Scientist: The target is a DUF1569 domain-containing protein from Flavobacteriaceae.

Target sequence: MPSNIFQETDYREIVLRLEELHAHNQRKWGTMNTTEMLKHCSKQLELALGKIEQNGVEGSFVMRTSFGKWIGLYGLPWFRGLSTPEKMNVKKSNDEIASFAIEKSLLLSLLKEVLENRSLNPHPFFGSLSQKDWGRLIWKHLDHHLRQFNG

Starting minibinder: MKYSDFSKKDKKDFYKNLKKIKGDVSKLDEDELEEFFDFVADSLDKKQLKKFKKYKKAFKKFLKEDMKDAEDDADDIIEFLDMLRDFAEKRLLQ

The predicted pose of the binder on its target:
Amino acid sequence: MPSNIFQETDYREIVLRLEELHAHNQRKWGTMNTTEMLKHCSKQLELALGKIEQNGVEGSFVMRTSFGKWIGLYGLPWFRGLSTPEKMNVKKSNDEIASFAIEKSLLLSLLKEVLENRSLNPHPFFGSLSQKDWGRLIWKHLDHHLRQFNG
Amino acid sequence: MKYSDFSKKDKKDFYKNLKKIKGDVSKLDEDELEEFFDFVADSLDKKQLKKFKKYKKAFKKFLKEDMKDAEDDADDIIEFLDMLRDFAEKRLLQ
């Protein structure tokens, strides 16, 4: 089964990786430092919880269909071992960034809040997502950025 | 990795997923699907766009033909789906 943040084993794995992350872990790609990465991940959770809004950014209608969601969230189970790590330049937010310890604590708290919520807000690109699809997206996003810092 | 390098299990999973994809995509309006492909294409540089056009042709052929014929074009279909995945993931990771 694809990893999902709402699966207890997968959640605990992510929490352990976050807890073991140090501010000076070596970055493998991109331009964010570790603290900026934690803030970036927190912003996705805030979107899911409705704490921030992102209006008017829509992808093609096709991306909101089962096909679009499949290709974005699940489309590579049979490609495992085929791809090299993706190199992505995630654009930094202009938001103020607290210390590493504070941003890590905030991210862990937001993640716990997501696990307690049964109805998450629509995604700005994929539209309405089931709890299963949100759990897949959140895990995938966290896993990607943790691997960015060898976490 | 090429399709020929897939394990027996991975080839079986590939066919299962392609069958589902063909069913799902057949329900979509063809003009809307082409608009989506154009939207993806607009994000590509010149070298990527040339490859995208080739791989799109294989994918559209797969949509019209029997599943057994998909094996002959498997690598191009995989590359097309991977380009779509890359597009979608970049938006997911923003």
């Amino acid at each position: 089964m694809p990893s999902n943040i709402f699966q207890e084993t997968d959640y605990r794995e992510i929490v352990l990786r976050l807890e073991e992350l140090h501010a000076h872990n070596q970055r493998k790609w991109g331009t964010m430092n570790t603290t900026e990465m934690l803030k970036h991940c927190s912003k996705q959770l805030e979107l899911a919880l409705g704490k921030i809004e992102q209006n008017g950014v829509e992808g093609s209608f096709v991306m909101r269909t089962s096909f679009g969601k499949w290709i974005g969230l699940y489309g590579l189970p049979w490609f495992r071992g085929l791809s090299t790590p993706e190199k992505m330049n995630v654009k930094k937010s202009n938001d103020e960034i607290a210390s590493f310890a504070i941003e890590k604590s905030l991210l862990l708290s937001l993640l716990k809040e997501v696990l307690e919520n049964r109805s998450l807000n629509p995604h700005p690109f994929f539209g309405s997502l089931s709890q299963k699809d949100w759990g897949r997206l959140i895990w995938k996003h966290l896993d990607h950025h943790l691997r960015q810092f060898n976490g | 990795m090429k399709y020929s390098d897939f394990s027996k299990k991975d080839k079986k999973d590939f066919y299962k997923n392609l069958k589902k994809i063909k069913g799902d995509v057949s329900k979509l309006d063809e003009d809307e699907l082409e608009e989506f492909f154009d939207f993806v294409a607009d994000s590509l540089d010149k070298k990527q766009l040339k490859k995208f056009k080739k791989y799109k042709k294989a994918f559209k052929k797969f949509l019209k033909e029997d599943m057994k014929d998909a094996e002959d074009d498997a690598d191009d279909i995989i590359e097309f789906l991977d380009m779509l995945r890359d597009f979608a993931e970049k938006r997911l990771l923003q």

All structures and binding outcomes here are predictions, untested by experiment.

What does Ile21Tyr + Phe36Gln do to the binder?

Colleague: The calculation strongly disfavors it, so the starting sequence remains the working design. There, Ile21 rests on target Phe67 and Trp70, and Phe36 on target Ser60, Val62 and Met63. The mutant has no reliable placement. Crowding by tyrosine or polar glutamine on a greasy patch could be responsible.

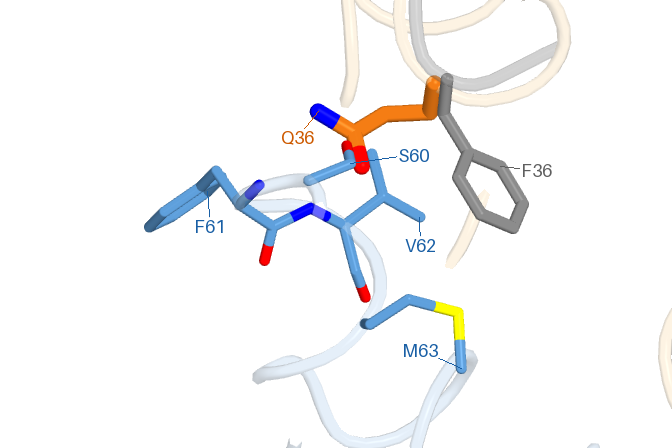
Phe36Gln, overlaid on the earlier pose near target Ser60, Phe61, Val62 and Met63, with the old side chain gray, the new one orange and target residues blue. Dashes in these pictures mark polar contacts in a single prediction; the discussion ignores those that don't recur across predictions.

Scientist: What about Asn17Gln + Leu92Arg?

Colleague: It is predicted to impair binding and is dropped. Binder residue 17 trades target Trp70 and Trp78 for Leu76. Arg92 keeps leucine's contacts with target Phe126 and Leu137 but brings a positive charge near target Lys140, so repulsion may contribute.

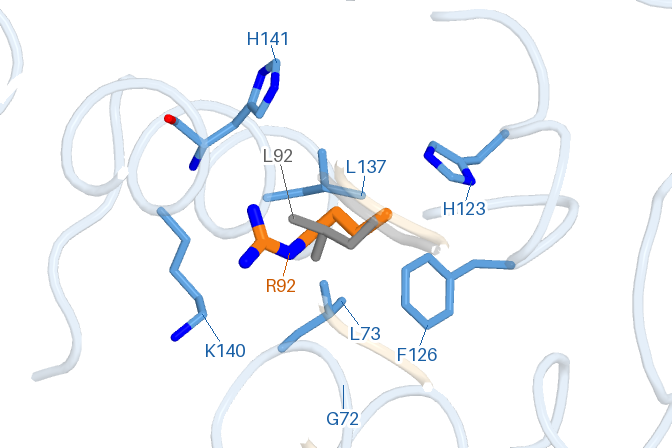
Leu92Arg with target Phe126, Leu137 and Lys140.

Scientist: And Phe6Tyr + Phe87Leu?

Colleague: Predicted binding is about the same, so neither is kept. Binder residue 6 exchanges packing on target Trp78 for a hydrogen bond to its backbone, while residue 87 loses hold of target Phe125. Gains and losses may cancel.

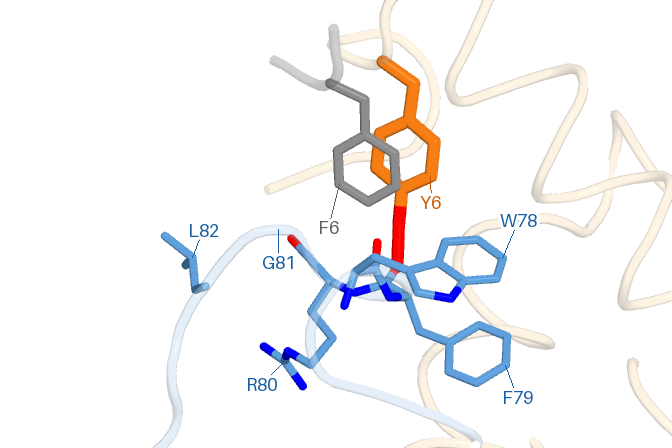
Phe6Tyr beside target Trp78 through Leu82.

Scientist: How does Val25Tyr + Phe36Ile fare?

Colleague: It is much less likely to bind, by the model, and is discarded. No dependable pose emerges. Tyrosine may be too large where Val25 meets target Phe67, or branched isoleucine may cover target Val62 and Met63 less well than a flat ring.

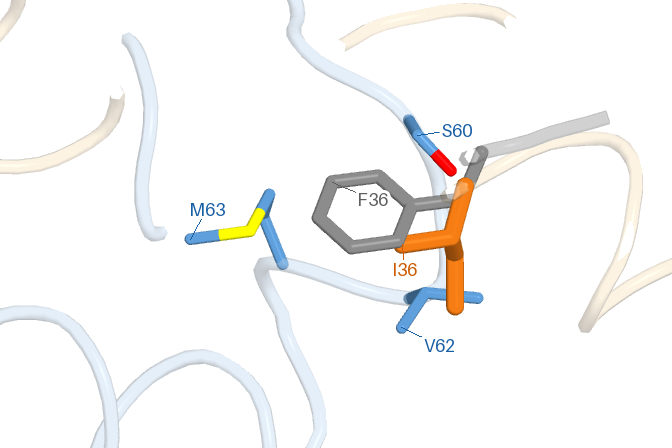
Phe36Ile, superimposed on the earlier pose by target Ser60, Val62 and Met63.

Scientist: What happens with Ile21Val alone?

Colleague: It is computed to be favorable and becomes the working design. In the binder's first helix, isoleucine touches target Phe67 and Trp70, whereas valine here touches only Trp70. The contacts don't explain the gain, though a smaller side chain might ease the fit against these rings.

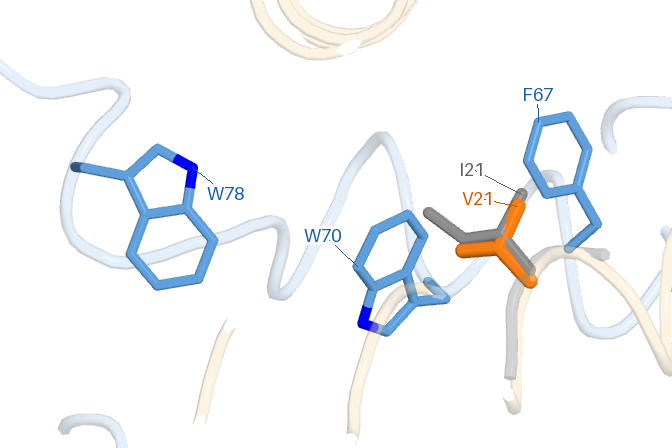
Ile21Val among target Phe67, Trp70 and Trp78.

Scientist: And Phe36Trp + Ile78Val?

Colleague: The pair is computed to be highly unfavorable, and the working design stands. Binder Trp36 keeps target Val62 and Met63, leaves Ser60, and reaches Phe67 and Ile71. Shortening binder residue 78 leaves it just grazing target Phe79. Either the bulkier ring or the thinner packing could be costly.

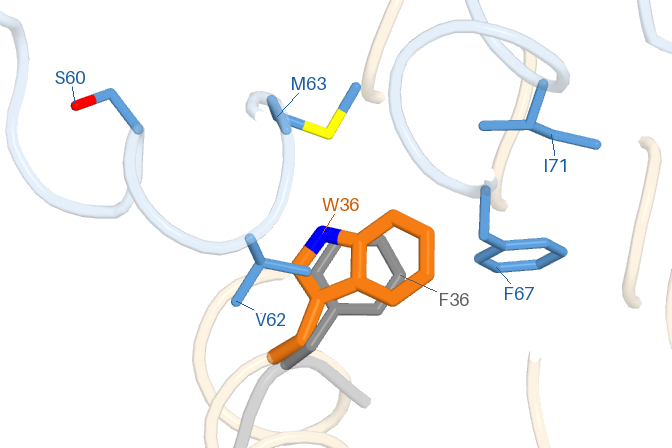
Phe36Trp with target Ser60, Val62, Met63, Phe67 and Ile71.

Scientist: What does Leu92Ile + Leu93Phe give?

Colleague: It is predicted to improve binding, and both mutations join the working design. At the end of the binder's fourth helix, Ile92 retains target Phe126 and Leu137, swaps Lys140 and His141 for Gly72, and adds a backbone hydrogen bond to target Gln44. Phe93 keeps leucine's backbone bond to target His40 and its packing on Met88, His141 and His144. A ring may suit those histidines, but the credit belongs to the pair.

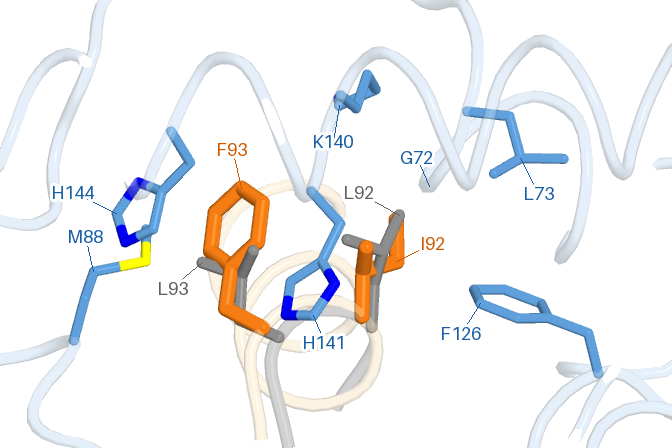
Leu92Ile + Leu93Phe near target Gly72, Met88, Phe126, His141 and His144.

Scientist: What about Ile92Phe?

Colleague: The calculation strongly disfavors it, so isoleucine stays. The ring keeps target Phe126 and Leu137 and reaches Phe125, but loses Gly72 and the bond to Gln44. Binder Glu89 also stops packing on target Lys140. The site seems better sized for a compact aliphatic side chain.

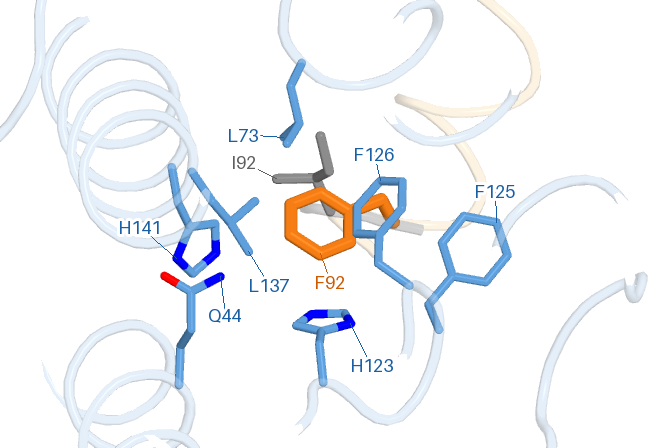
Ile92Phe with target Gln44, Phe125, Phe126 and Leu137.

Scientist: And Phe39Tyr?

Colleague: That design is less likely to bind, by the model, and is set aside. Either ring, on the binder's second helix, lies against target Gly59, so the contacts offer no explanation. The hydroxyl may lack a partner.

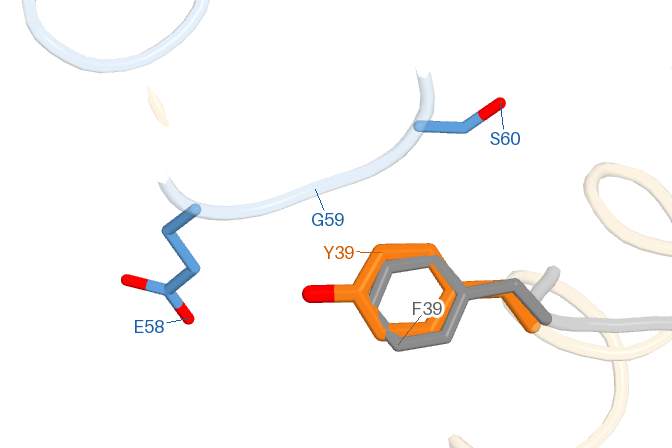
Phe39Tyr beside target Glu58, Gly59 and Ser60.

Scientist: What about Phe39Val?

Colleague: It is computed to be unfavorable, so phenylalanine remains. Valine scarcely reaches target Gly59, and binder Ile92 loses its bond to target Gln44. Together with the tyrosine result, this suggests a need for both reach and a nonpolar tip.

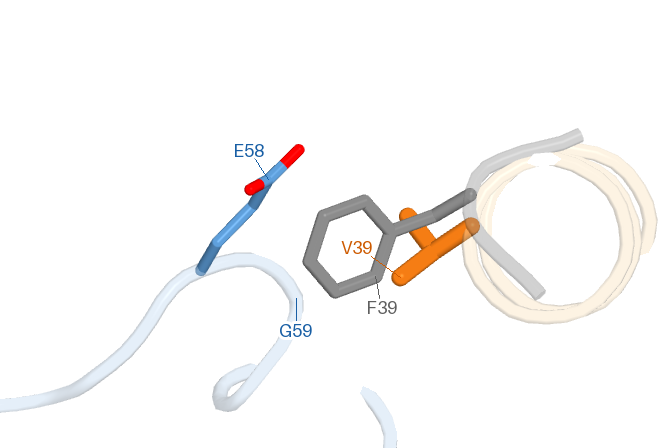
Phe39Val beside target Glu58 and Gly59.

Scientist: How does Arg91Phe + Phe93Ser turn out?

Colleague: It is predicted to impair binding severely and is not kept. Binder Phe91 adds target Val57, Ser60 and Met63 to arginine's contact with Phe125. Ser93 holds the backbone bond to target His40 but loses the packing on Met88, His141 and His144. The binder shifts, pulling its Phe6 and Phe14 off target Trp78. Serine may be too small to anchor this end, though Phe91 could also drive the movement.

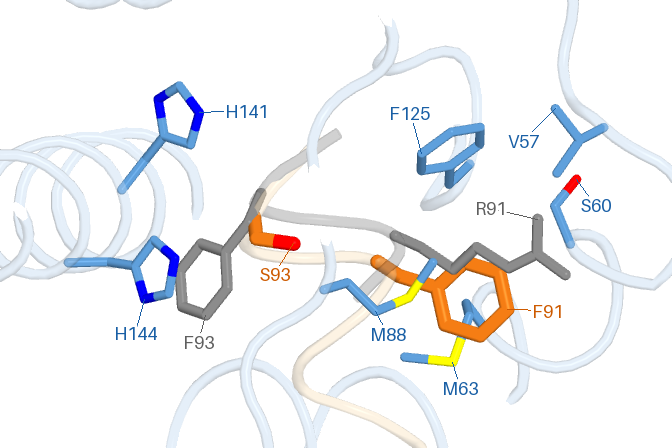
Arg91Phe + Phe93Ser with target Val57, Ser60, Met63, Met88, Phe125, His141 and His144.

Scientist: And Phe14Tyr + Arg85Gln?

Colleague: This pair is favored by the calculation and enters the working design. Binder Tyr14 keeps target Trp78 and adds Leu76. Gln85 packs on target Ile71 and Phe79 as arginine does, but also hydrogen-bonds to the backbone of Ile71 and Tyr74. A neutral amide plausibly suits exposed backbone amid nonpolar side chains, although neither mutation is assessed alone.

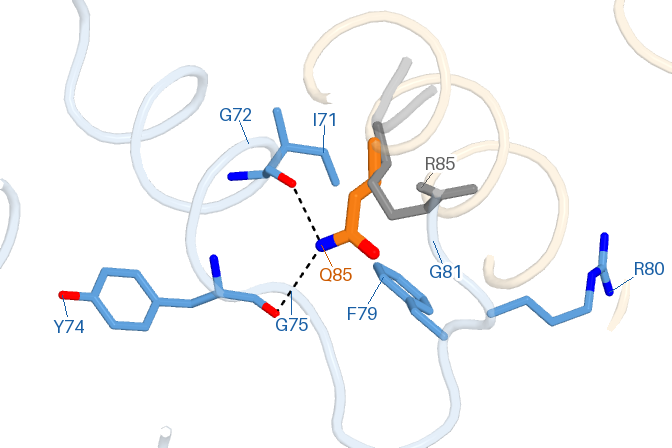
Arg85Gln near target Ile71, Tyr74 and Phe79.

Scientist: What does Leu28Ala + Leu84Met do?

Colleague: The model makes binding far less likely, so both leucines stay. In a binder loop, Ala28 no longer reaches target Thr65. Binder Met84 keeps target Phe67 but loses Ile71. Both changes thin the packing, which may explain the decline.

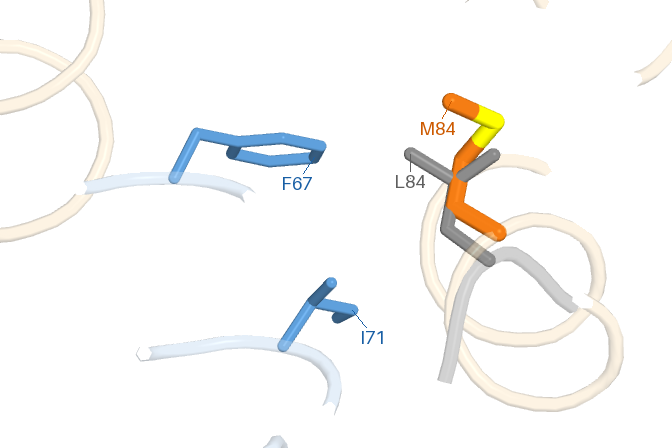
Leu84Met against target Phe67 and Ile71.

Scientist: And Tyr14Met + Leu28Ile?

Colleague: It is strongly disfavored by the calculation and dropped. Binder residue 14 leaves target Leu76 and Trp78 for Phe79, and residue 28 leaves target Thr65 for Ser66 and Phe67. The pose moves, and binder Gln85 loses its bond to target Ile71. Staying hydrophobic apparently isn't enough when the shapes change.

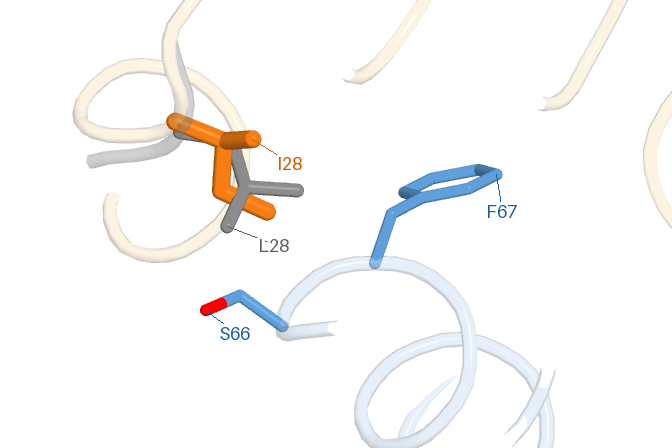
Leu28Ile by target Ser66 and Phe67, with the old binder overlaid on the new pose.

Scientist: What about Phe36Tyr + Phe93Lys?

Colleague: It is computed to be very unfavorable, so the working design is unchanged. The model cannot place it convincingly. Tyrosine could put a hydroxyl against target Val62 and Met63, while lysine replaces a well-packed ring with a positive charge near target Lys140. Either might disrupt the fit.

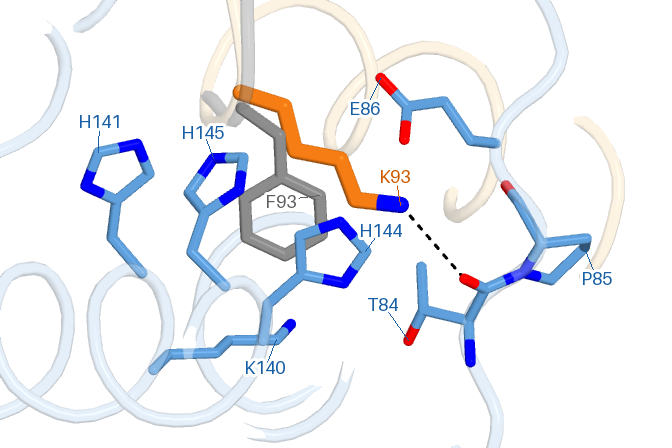
Phe93Lys near target Lys140, His141, His144 and His145.

Scientist: And Glu79Ala + Phe93Ile?

Colleague: The calculation is roughly neutral, and neither is adopted. Binder residue 79 has no lasting target contact in either form. Ile93 keeps the bond to target His40 and the packing on Met88, His141 and His144, while giving up Leu82, Lys140 and the bond to His145. This suggests position 93 needs hydrophobic bulk more than a ring specifically.

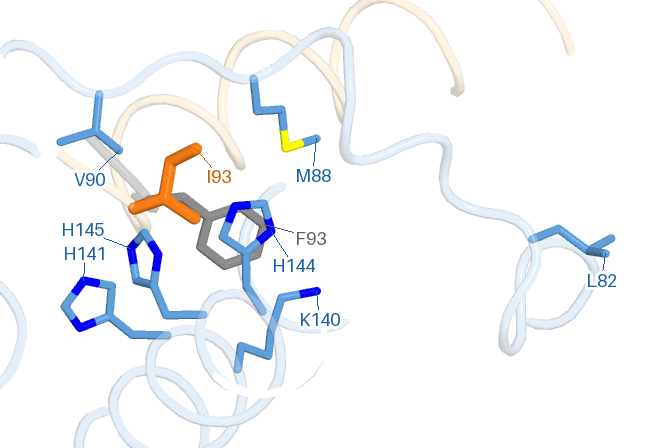
Phe93Ile with target Leu82, Met88, Lys140, His141, His144 and His145.

Scientist: Which design is best overall?

Colleague: The one carrying Phe14Tyr + Ile21Val + Arg85Gln + Leu92Ile + Leu93Phe. It is predicted to bind far better than the start, with a confidently modelled interface.

Final sequence: MKYSDFSKKDKKDYYKNLKKVKGDVSKLDEDELEEFFDFVADSLDKKQLKKFKKYKKAFKKFLKEDMKDAEDDADDIIEFLDMLQDFAEKRIFQ

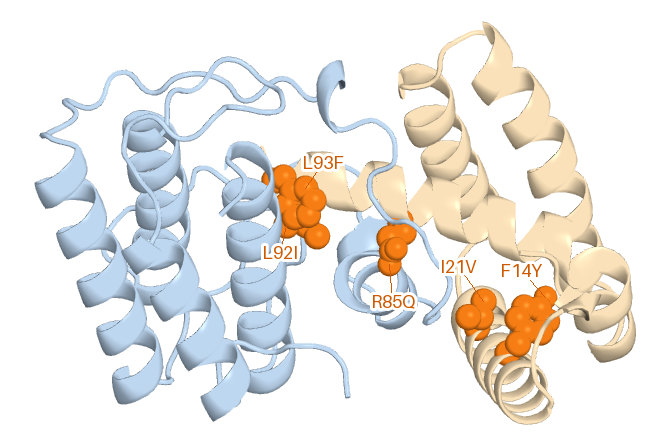
The final complex, with the target pale blue, the binder pale orange and side chains that differ from the start as orange spheres.

Scientist: What does this target want from a binder?

Colleague: The predictions favor closely fitted hydrophobic packing supported by hydrogen bonds. Binder Phe6 and Tyr14 cover target Trp78, small Val21 and Val25 meet target Phe67, and Leu28 rests on target Thr65. Binder Phe36 covers target Val62 and Met63, and position 39 prefers phenylalanine to tyrosine or valine.

Along the binder's fourth helix, aliphatic Ile78, Leu81 and Leu84 pack on the patch formed by target Phe67, Ile71 and Phe79. Gln85 bonds to target backbone, and acidic Glu89 pairs with target Lys140. Position 92 favors a compact aliphatic residue against target Phe126 and Leu137, and position 93 a sizable hydrophobic one against target Met88, His141 and His144.

The predictions argue against a ring at 92 and, less certainly because those mutations come in pairs, against replacing Phe36 or Leu28, tyrosine at 21 or 25, serine at 93, and positive charge near target Lys140.